Q: The target is the bacterial competence protein TfoX, or possibly one domain of it: MKNLGPKSREWLASVGVHSWDDVARLGVVETYKMVKEAYPEKVTLNMLYGLQAGLLEIPWNELPQDIKDELKRQVEEM

The starting binder is a nanobody, numbered sequentially along its chain: QVQLQESGGGLVQAGGSLRLSCAASGSISSKSLMGWYRQAPGKEREFVAAIDYNGTTIYADSVKGRFTISRDNAKNTVYLQMNSLKPEDTAVYYCAVLDISPSGKLYWGQGTQVTVSS

A model of the two together, with the target as the first chain:
């Protein structure tokens, strides 16, 4: 999975996520929740934003704030 | 349900310009990103440019200074002005829309061919 660090790839693999196609199929929010449940002390909102930016193939620091805010809202309301 | 209609592709000489358009049918929220990707023969699809509802733009390094993305929210249409075109810009250009509210799905157009001759 391009643009992810080795720890993030390891955590995703442990919950059955091995490719960007897997992320697209599950959805960014659901993927984040699976890995957050497995690694609650390690996984932060930065991973949520990184999953979205990686799926879009844009640099992490260029994801618009309105998009980040909505992603945060969706994971906090569930 | 979002459907995307691309237009504006074609054949142009190096140094020339083209303007791509992509109109989205259906409702698109203020939590949306509209953009362009491209795929040259034998290469992976790559990001070109995107723009959010408020006009914030994102460009791939390879097109900065040459391409300008813009968006008309009243028409749900995204535009790509491509100036100083190079043969390396030859590709099928795909329109894409991400609307996080309500679904978070990424919608794709059918693509339009851009060919830049030397």
């Amino acid at each position: 999975m391009k643009n992810l660090g080795p720890k993030s790839r390891e955590w995703l693999a442990s919950v059955g996520v091995h490719s960007w196609d897997d992320v697209a199929r599950l959805g960014v929010v659901e993927t984040y929740k699976m890995v957050k449940e497995a690694y609650p002390e390690k996984v932060t909102l930065n991973m949520l934003y990184g999953l979205q930016a990686g799926l879009l193939e844009i640099p992490w620091n260029e994801l618009p704030q309105d998009i980040k805010d909505e992603l945060k809202r969706q994971v906090e309301e569930m | 349900q979002v459907q995307l209609q691309e237009s504006g592709g074609g054949l142009v000489q190096a140094g020339g310009s083209l303007r791509l358009s992509c109109a989205a049918s259906g409702s698109i929220s203020s939590k949306s990103l509209m953009g362009w990707y491209r795929q040259a023969p034998g290469k992976e699809r790559e990001f070109v440019a995107a723009i959010d509802y408020n006009g914030t733009t994102i460009y791939a390094d390879s097109v900065k200074g040459r391409f300008t993305i813009s968006r008309d929210n009243a028409k749900n249409t995204v535009y790509l002005q491509m100036n100083s075109l190079k043969p390396e810009d030859t590709a099928v250009y795909y329109c894409a829309v991400l609307d996080i509210s309500p679904s978070g799905k990424l919608y794709w157009g059918q693509g339009t061919q851009v060919t830049v001759s030397s």

Where do they meet?

A: On a largely helical surface. The target's Leu56, Ile58, Pro64, Ile67 and Leu71 offer hydrophobic contacts, among acidic Glu57, Glu62, Asp66 and Glu70 and polar Gln52 and Gln74. The binder uses all three CDR loops and framework residues Tyr37 and Phe47. Every structure and binding outcome here is computed, and none is measured.

Q: Does Ser32Leu/Leu106Val do anything to binding?

A: Yes, it is predicted to weaken it. In CDR3, Leu106 rests against the target's Leu56, which the shorter valine only grazes. In CDR1, Leu32 loses serine's faint contact with target Ile67. Reduced hydrophobic packing may be the cost.

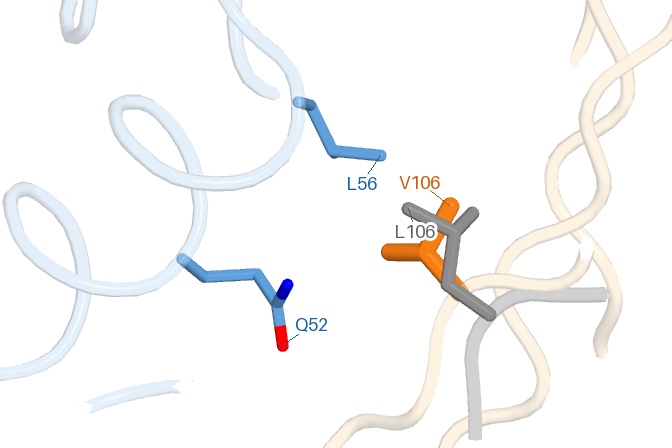
Leu106Val near target Gln52 and Leu56, with the old side chain gray, the new one orange and target residues blue. These views use one predicted model apiece and draw its polar contacts as dashes; the text follows the consensus of the predictions, so the two can differ.

Q: Is Ile100Pro/Lys105Ser a favourable change?

A: No, the prediction is unfavourable. The binder's Ile100 nestles against target Ile67, Glu70 and Leu71, while its backbone hydrogen-bonds to Gln74. Proline keeps that bond but loses Leu71, plausibly for lack of reach. Neither residue at binder position 105 makes steady contact.

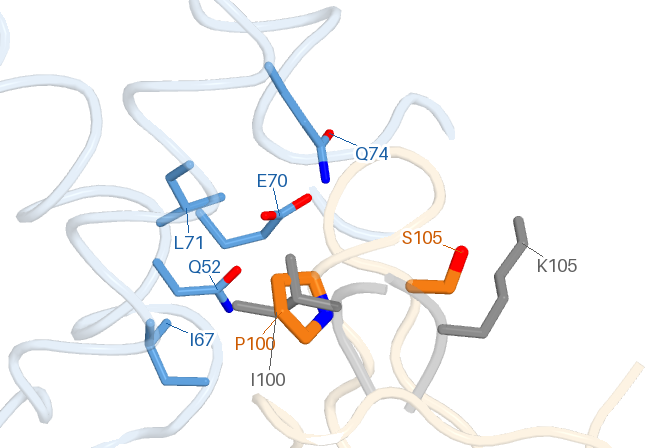
Ile100Pro/Lys105Ser, with target Ile67, Glu70, Leu71 and Gln74.

Q: What's the verdict on Asn54Arg/Ile100Pro/Ser101Gly?

A: Much weaker predicted binding. The changes remove CDR2's Asn54, which hydrogen-bonds to target Asp66, along with the well-packed Ile100 and a serine that skims target Glu70. No reliable pose emerges, so the new contacts are unknown.

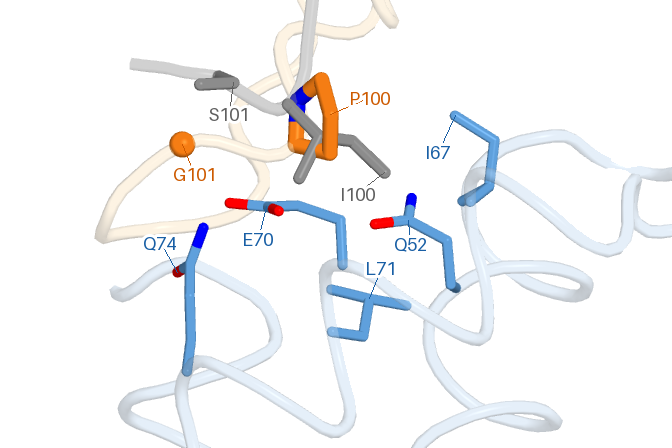
Ile100Pro and Ser101Gly, with target Ile67, Glu70, Leu71 and Gln74.

Q: Does Ile100Ser/Leu106Tyr affect binding?

A: Yes, it greatly weakens modelled binding. The complex cannot be placed with confidence. Small, polar serine probably cannot cover target Ile67 and Leu71 as isoleucine does, though tyrosine also replaces the leucine lying against target Leu56.

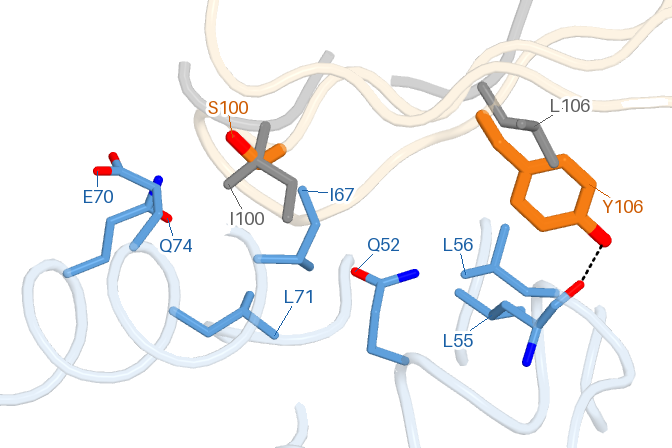
Ile100Ser/Leu106Tyr, with target Leu56, Ile67 and Leu71.

Q: Would Asn54Arg/Ser101Leu/Pro102Arg help?

A: No, it is expected to hurt. Arg54 only brushes target Asp66 despite their opposite charges, giving up asparagine's hydrogen bond. Leu101 settles against target Glu70, and Arg102, like the proline, finds no steady partner. The lost bond may outweigh the contacts gained here and elsewhere.

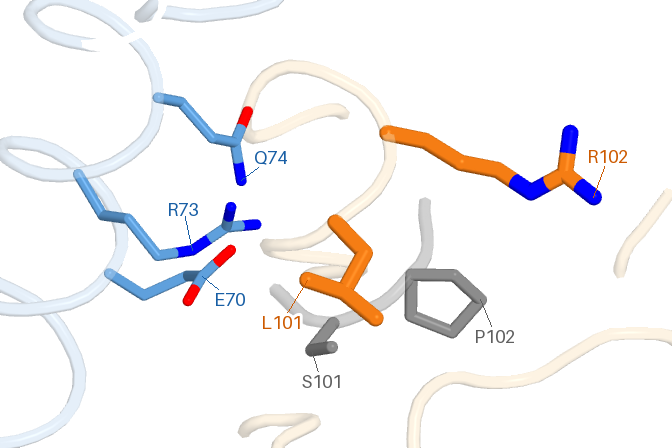
Ser101Leu and Pro102Arg, with target Glu70, Arg73 and Gln74.

Q: How does Asp52Tyr/Asn54Tyr/Ile58His fare?

A: Far worse in the prediction, with no dependable pose. These CDR2 changes replace an aspartate against target Pro64, the asparagine bonded to target Asp66, and an isoleucine touching the target's Ile58, Glu62 and Pro64. Three rings may be too bulky for this stretch.

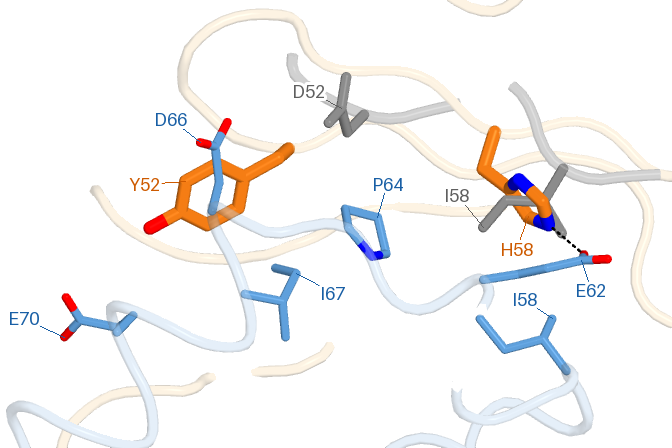
Asp52Tyr and Ile58His, with target Ile58, Glu62, Pro64 and Asp66.

Q: Does Tyr59Trp/Ser101Asn make a difference?

A: Yes, predicted binding weakens. Asn101 gains a hydrogen bond to target Gln74, but CDR2's Trp59 loses tyrosine's light touch on target Glu62, and the binder's Ile58 parts from the target's Ile58. An exposed hydrogen bond, competing with water, may not repay that packing.

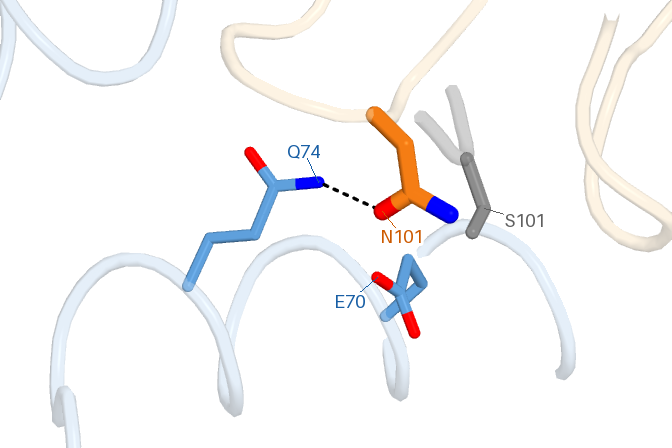
Ser101Asn, with target Glu70 and Gln74.

Q: Is Ser32Pro/Leu33Asp favourable?

A: No, it is computed to be strongly unfavourable, and the pose is uncertain. CDR1's Leu33 lies against target Pro64, so aspartate would bring negative charge to a hydrophobic contact on an acidic surface. Proline, replacing a serine that grazes target Ile67, could also distort the loop.

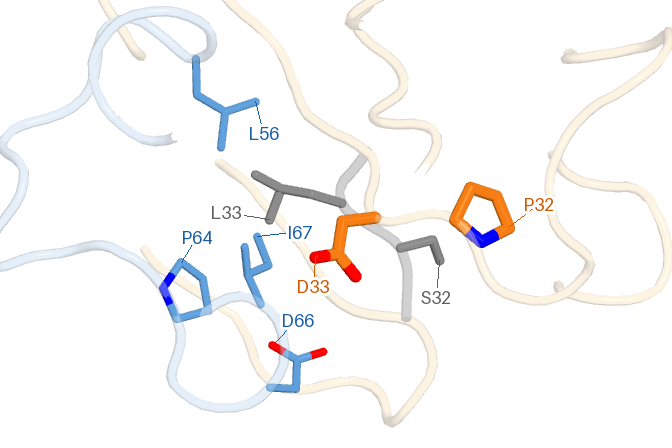
Ser32Pro/Leu33Asp, with target Leu56, Pro64, Asp66 and Ile67.

Q: What's the verdict on Asp52Glu/Leu98Lys?

A: Much weaker expected binding, without a trustworthy pose. Glutamate keeps the binder's negative charge near target Asp66. Lysine replaces CDR3's Leu98, which leans on target Gln52 and Leu56, and burying a charge there could be costly.

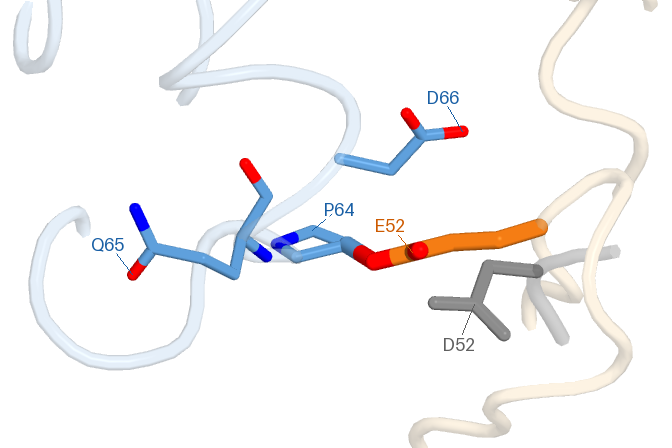
Asp52Glu, with target Pro64, Gln65 and Asp66.

Q: Does Ile58Ala/Leu98Trp/Ile100Pro alter binding?

A: Yes, the prediction is weaker. Trp98 keeps leucine's contacts and adds target Ile67, and the binder's Lys31 gains a salt bridge to target Glu70. However, Ala58 loses the target's Ile58 and Pro64, while Pro100 loses its Ile67 and Leu71. Giving up both isoleucines probably costs more.

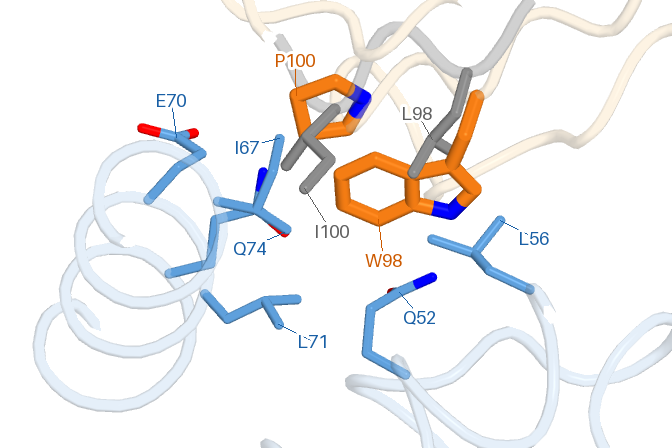
Leu98Trp and Ile100Pro, with target Gln52, Leu56, Ile67 and Leu71.

Q: Is Asp52Phe/Ser101Arg a change for the better?

A: No, it is modelled as unfavourable. Phe52 removes the like-charge pairing with target Asp66 and trades Pro64 for Ile67. Arg101 forms a salt bridge with target Glu70 but sits near the target's positive Arg73, and the binder's Lys31 leaves Glu70. The gains may simply be offset.

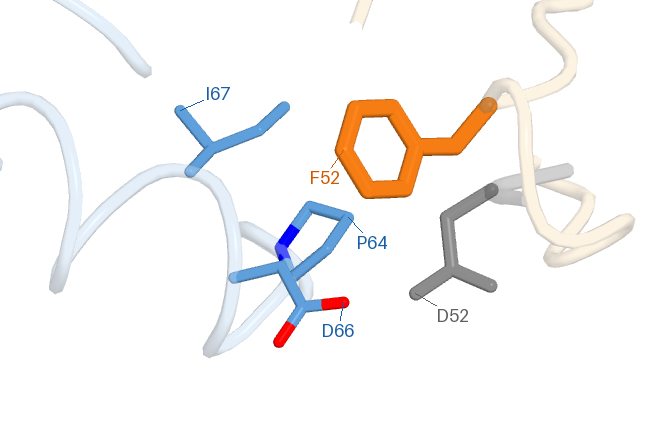
Asp52Phe, with target Pro64, Asp66 and Ile67.

Q: Where does Ile100Val/Ser101Ile come out?

A: On the weaker side, by prediction. Valine keeps all of Ile100's target partners, and Ile101 sits more firmly on target Glu70 than serine does. The contacts don't explain this loss.

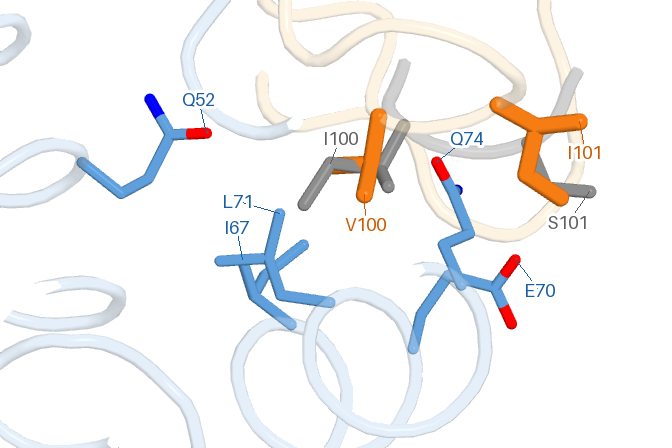
Ile100Val/Ser101Ile, with target Ile67, Glu70, Leu71 and Gln74.

Q: Does Pro102Arg/Ser103Gly do anything to binding?

A: Yes, it is predicted to strengthen it, and this replaces the starting binder as the best design so far. Neither old residue has steady contact. Arg102 merely grazes target Gln74, but Gly103's backbone hydrogen-bonds to Gln74 and the backbones of target Val28 and Val29. The binder's Lys105 now reaches target Leu26, and its Leu106 bonds backbone to backbone with target Ala24. Losing a rigid proline and gaining a glycine may let CDR3 settle closer.

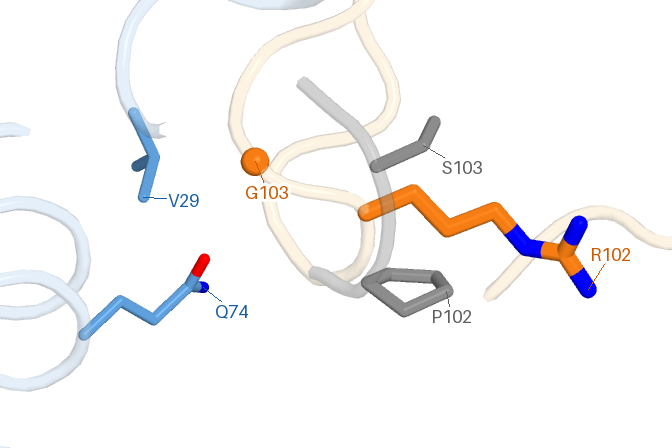
Pro102Arg/Ser103Gly, with target Val29 and Gln74 and the old binder overlaid on the new pose.

Q: Is Tyr53Trp/Ser101Gly/Gly103Asp favourable?

A: Yes, the prediction is favourable, and all three changes carry forward. In CDR2, Tyr53 has no steady partner, whereas Trp53 spreads over target Asp66 and Ile67. Gly101 makes only light contact, much like serine, and Asp103 forfeits glycine's backbone bonds. The broad tryptophan ring may more than compensate, though its effect isn't isolated.

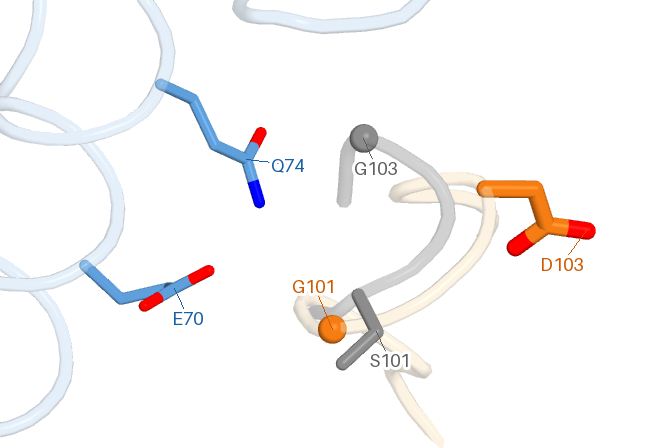
Ser101Gly and Gly103Asp, with target Glu70 and Gln74 and the old binder overlaid on the new pose.

Q: What's the verdict on Leu98Ser/Asp103Gly?

A: Stronger predicted binding, making this the best design so far. Ser98 only skims target Leu56, where leucine sits snugly. But Gly103 recovers the bonds to target Val28, Val29 and Gln74 that aspartate lacks, and Gly101's backbone also bonds to Gln74. That network probably matters more than the lost packing.

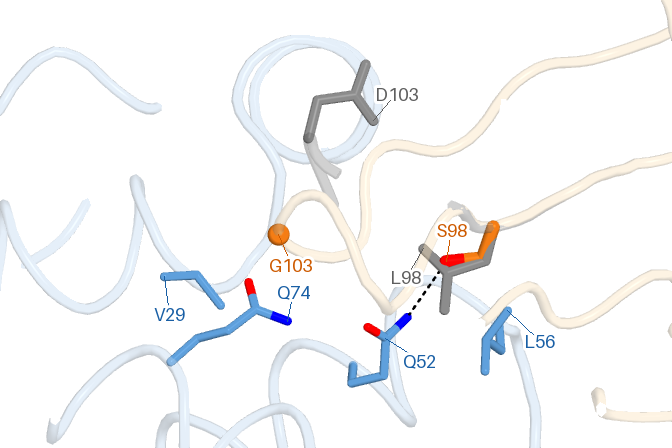
Leu98Ser/Asp103Gly, with target Val29, Gln52, Leu56 and Gln74 and the old binder overlaid on the new pose.

Q: Does Gly101Ser/Gly103Asp affect binding?

A: Yes, it weakens computed binding. Ser101 loses the backbone bond to target Gln74, and Asp103 loses those to target Val28, Val29 and Gln74. The binder's Tyr37 also packs less. Side chains here may keep CDR3 from lying close, and this time no tryptophan is added to compensate.

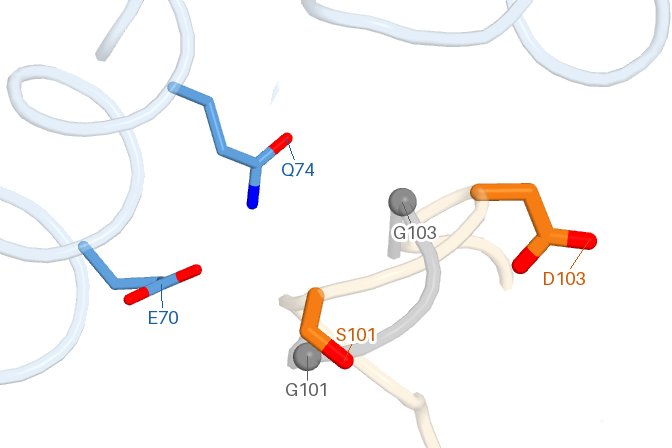
Gly101Ser/Gly103Asp, with target Glu70 and Gln74 and the old binder overlaid on the new pose.

Q: Would Leu33Trp/Leu106Tyr be favourable?

A: No, it is expected to be unfavourable. Trp33 touches target Leu56 and Ile67, just as leucine now does. Tyr106 keeps target Ala24 and Leu55 and adds Leu56. The contacts show no clear cause, though the rings may fit less comfortably.

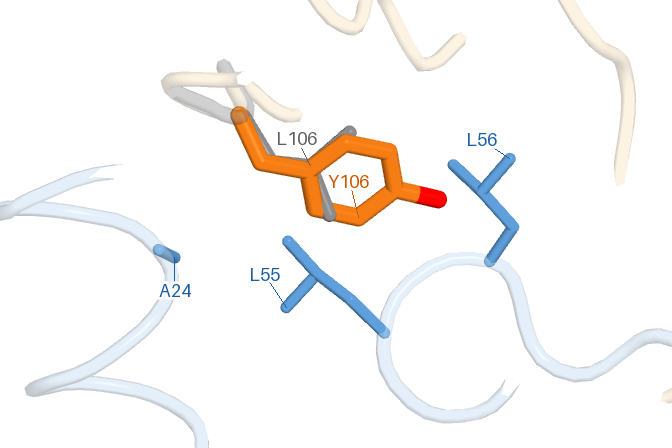
Leu106Tyr, with target Ala24, Leu55 and Leu56.

Q: How does Asp52Tyr/Ile100Val/Gly101Asn fare?

A: Predicted binding is far weaker. Tyr52 exchanges a like-charge pairing with target Asp66 for packing on Pro64 and Ile67, and Val100 retains isoleucine's partners. However, Asn101 loses the backbone bond to target Gln74, and the binder's Lys31 loses its salt bridge to target Glu70. Those losses may contribute, but no single change can be blamed.

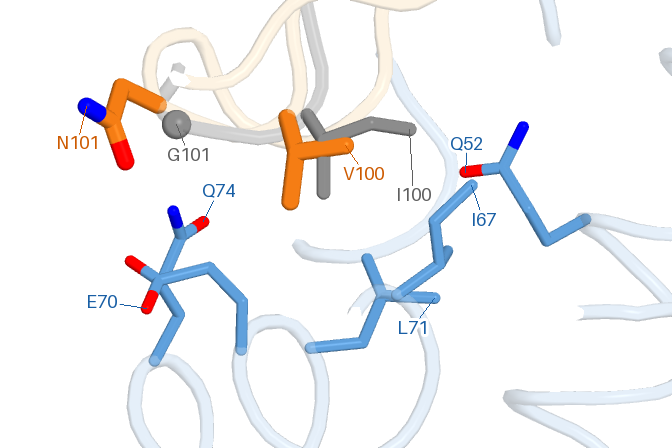
Ile100Val and Gly101Asn, with target Ile67, Glu70, Leu71 and Gln74.

Q: Which design is best overall?

A: The one from the Leu98Ser/Asp103Gly round. It carries Tyr53Trp/Leu98Ser/Ser101Gly/Pro102Arg/Ser103Gly relative to the start, and is predicted to bind far better, with a confidently modelled interface.

Its sequence is: QVQLQESGGGLVQAGGSLRLSCAASGSISSKSLMGWYRQAPGKEREFVAAIDWNGTTIYADSVKGRFTISRDNAKNTVYLQMNSLKPEDTAVYYCAVSDIGRGGKLYWGQGTQVTVSS

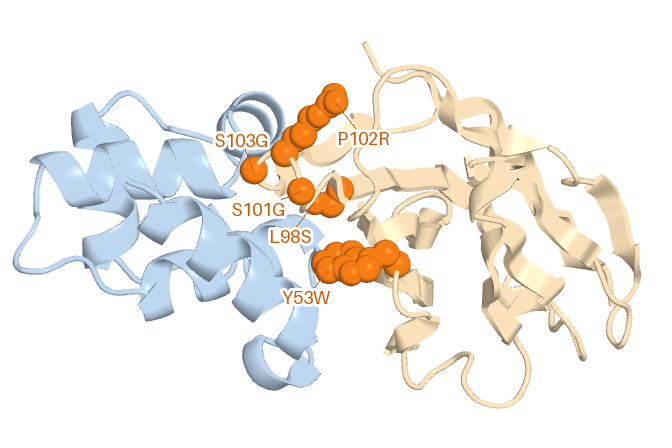
The final complex, with the target pale blue, the binder pale orange and side chains that differ from the start as orange spheres.

Q: What does this target want from a binder?

A: The predictions favour a close-lying CDR3. Glycines at binder positions 101 and 103 bond through their backbones to target Gln74, with Gly103 also reaching Val28 and Val29. Beside them, binder Ile100 covers target Ile67 and Leu71, and binder Leu106 meets target Ala24 and Leu55. Binder position 98 tolerates a small serine.

Elsewhere, they favour a broad aromatic at binder position 53 over target Asp66 and Ile67, asparagine at 54 to bond with Asp66, and aliphatic side chains at 33 and 58 for the hydrophobic patches. The binder's Tyr37 and Phe47 rest on target Leu56 and Ile58, respectively, while its Lys31, Glu44 and Arg45 form salt bridges with target Glu70, Lys2 and Glu57.

Designs fare worse in the predictions when they replace binder Ile100, Asn54 or Leu106, put a charge at 33 or 98, or enlarge Asp52, despite its nearness to target Asp66. Since the changes always come in groups, these are cautions about combinations, and no residue's effect is established alone.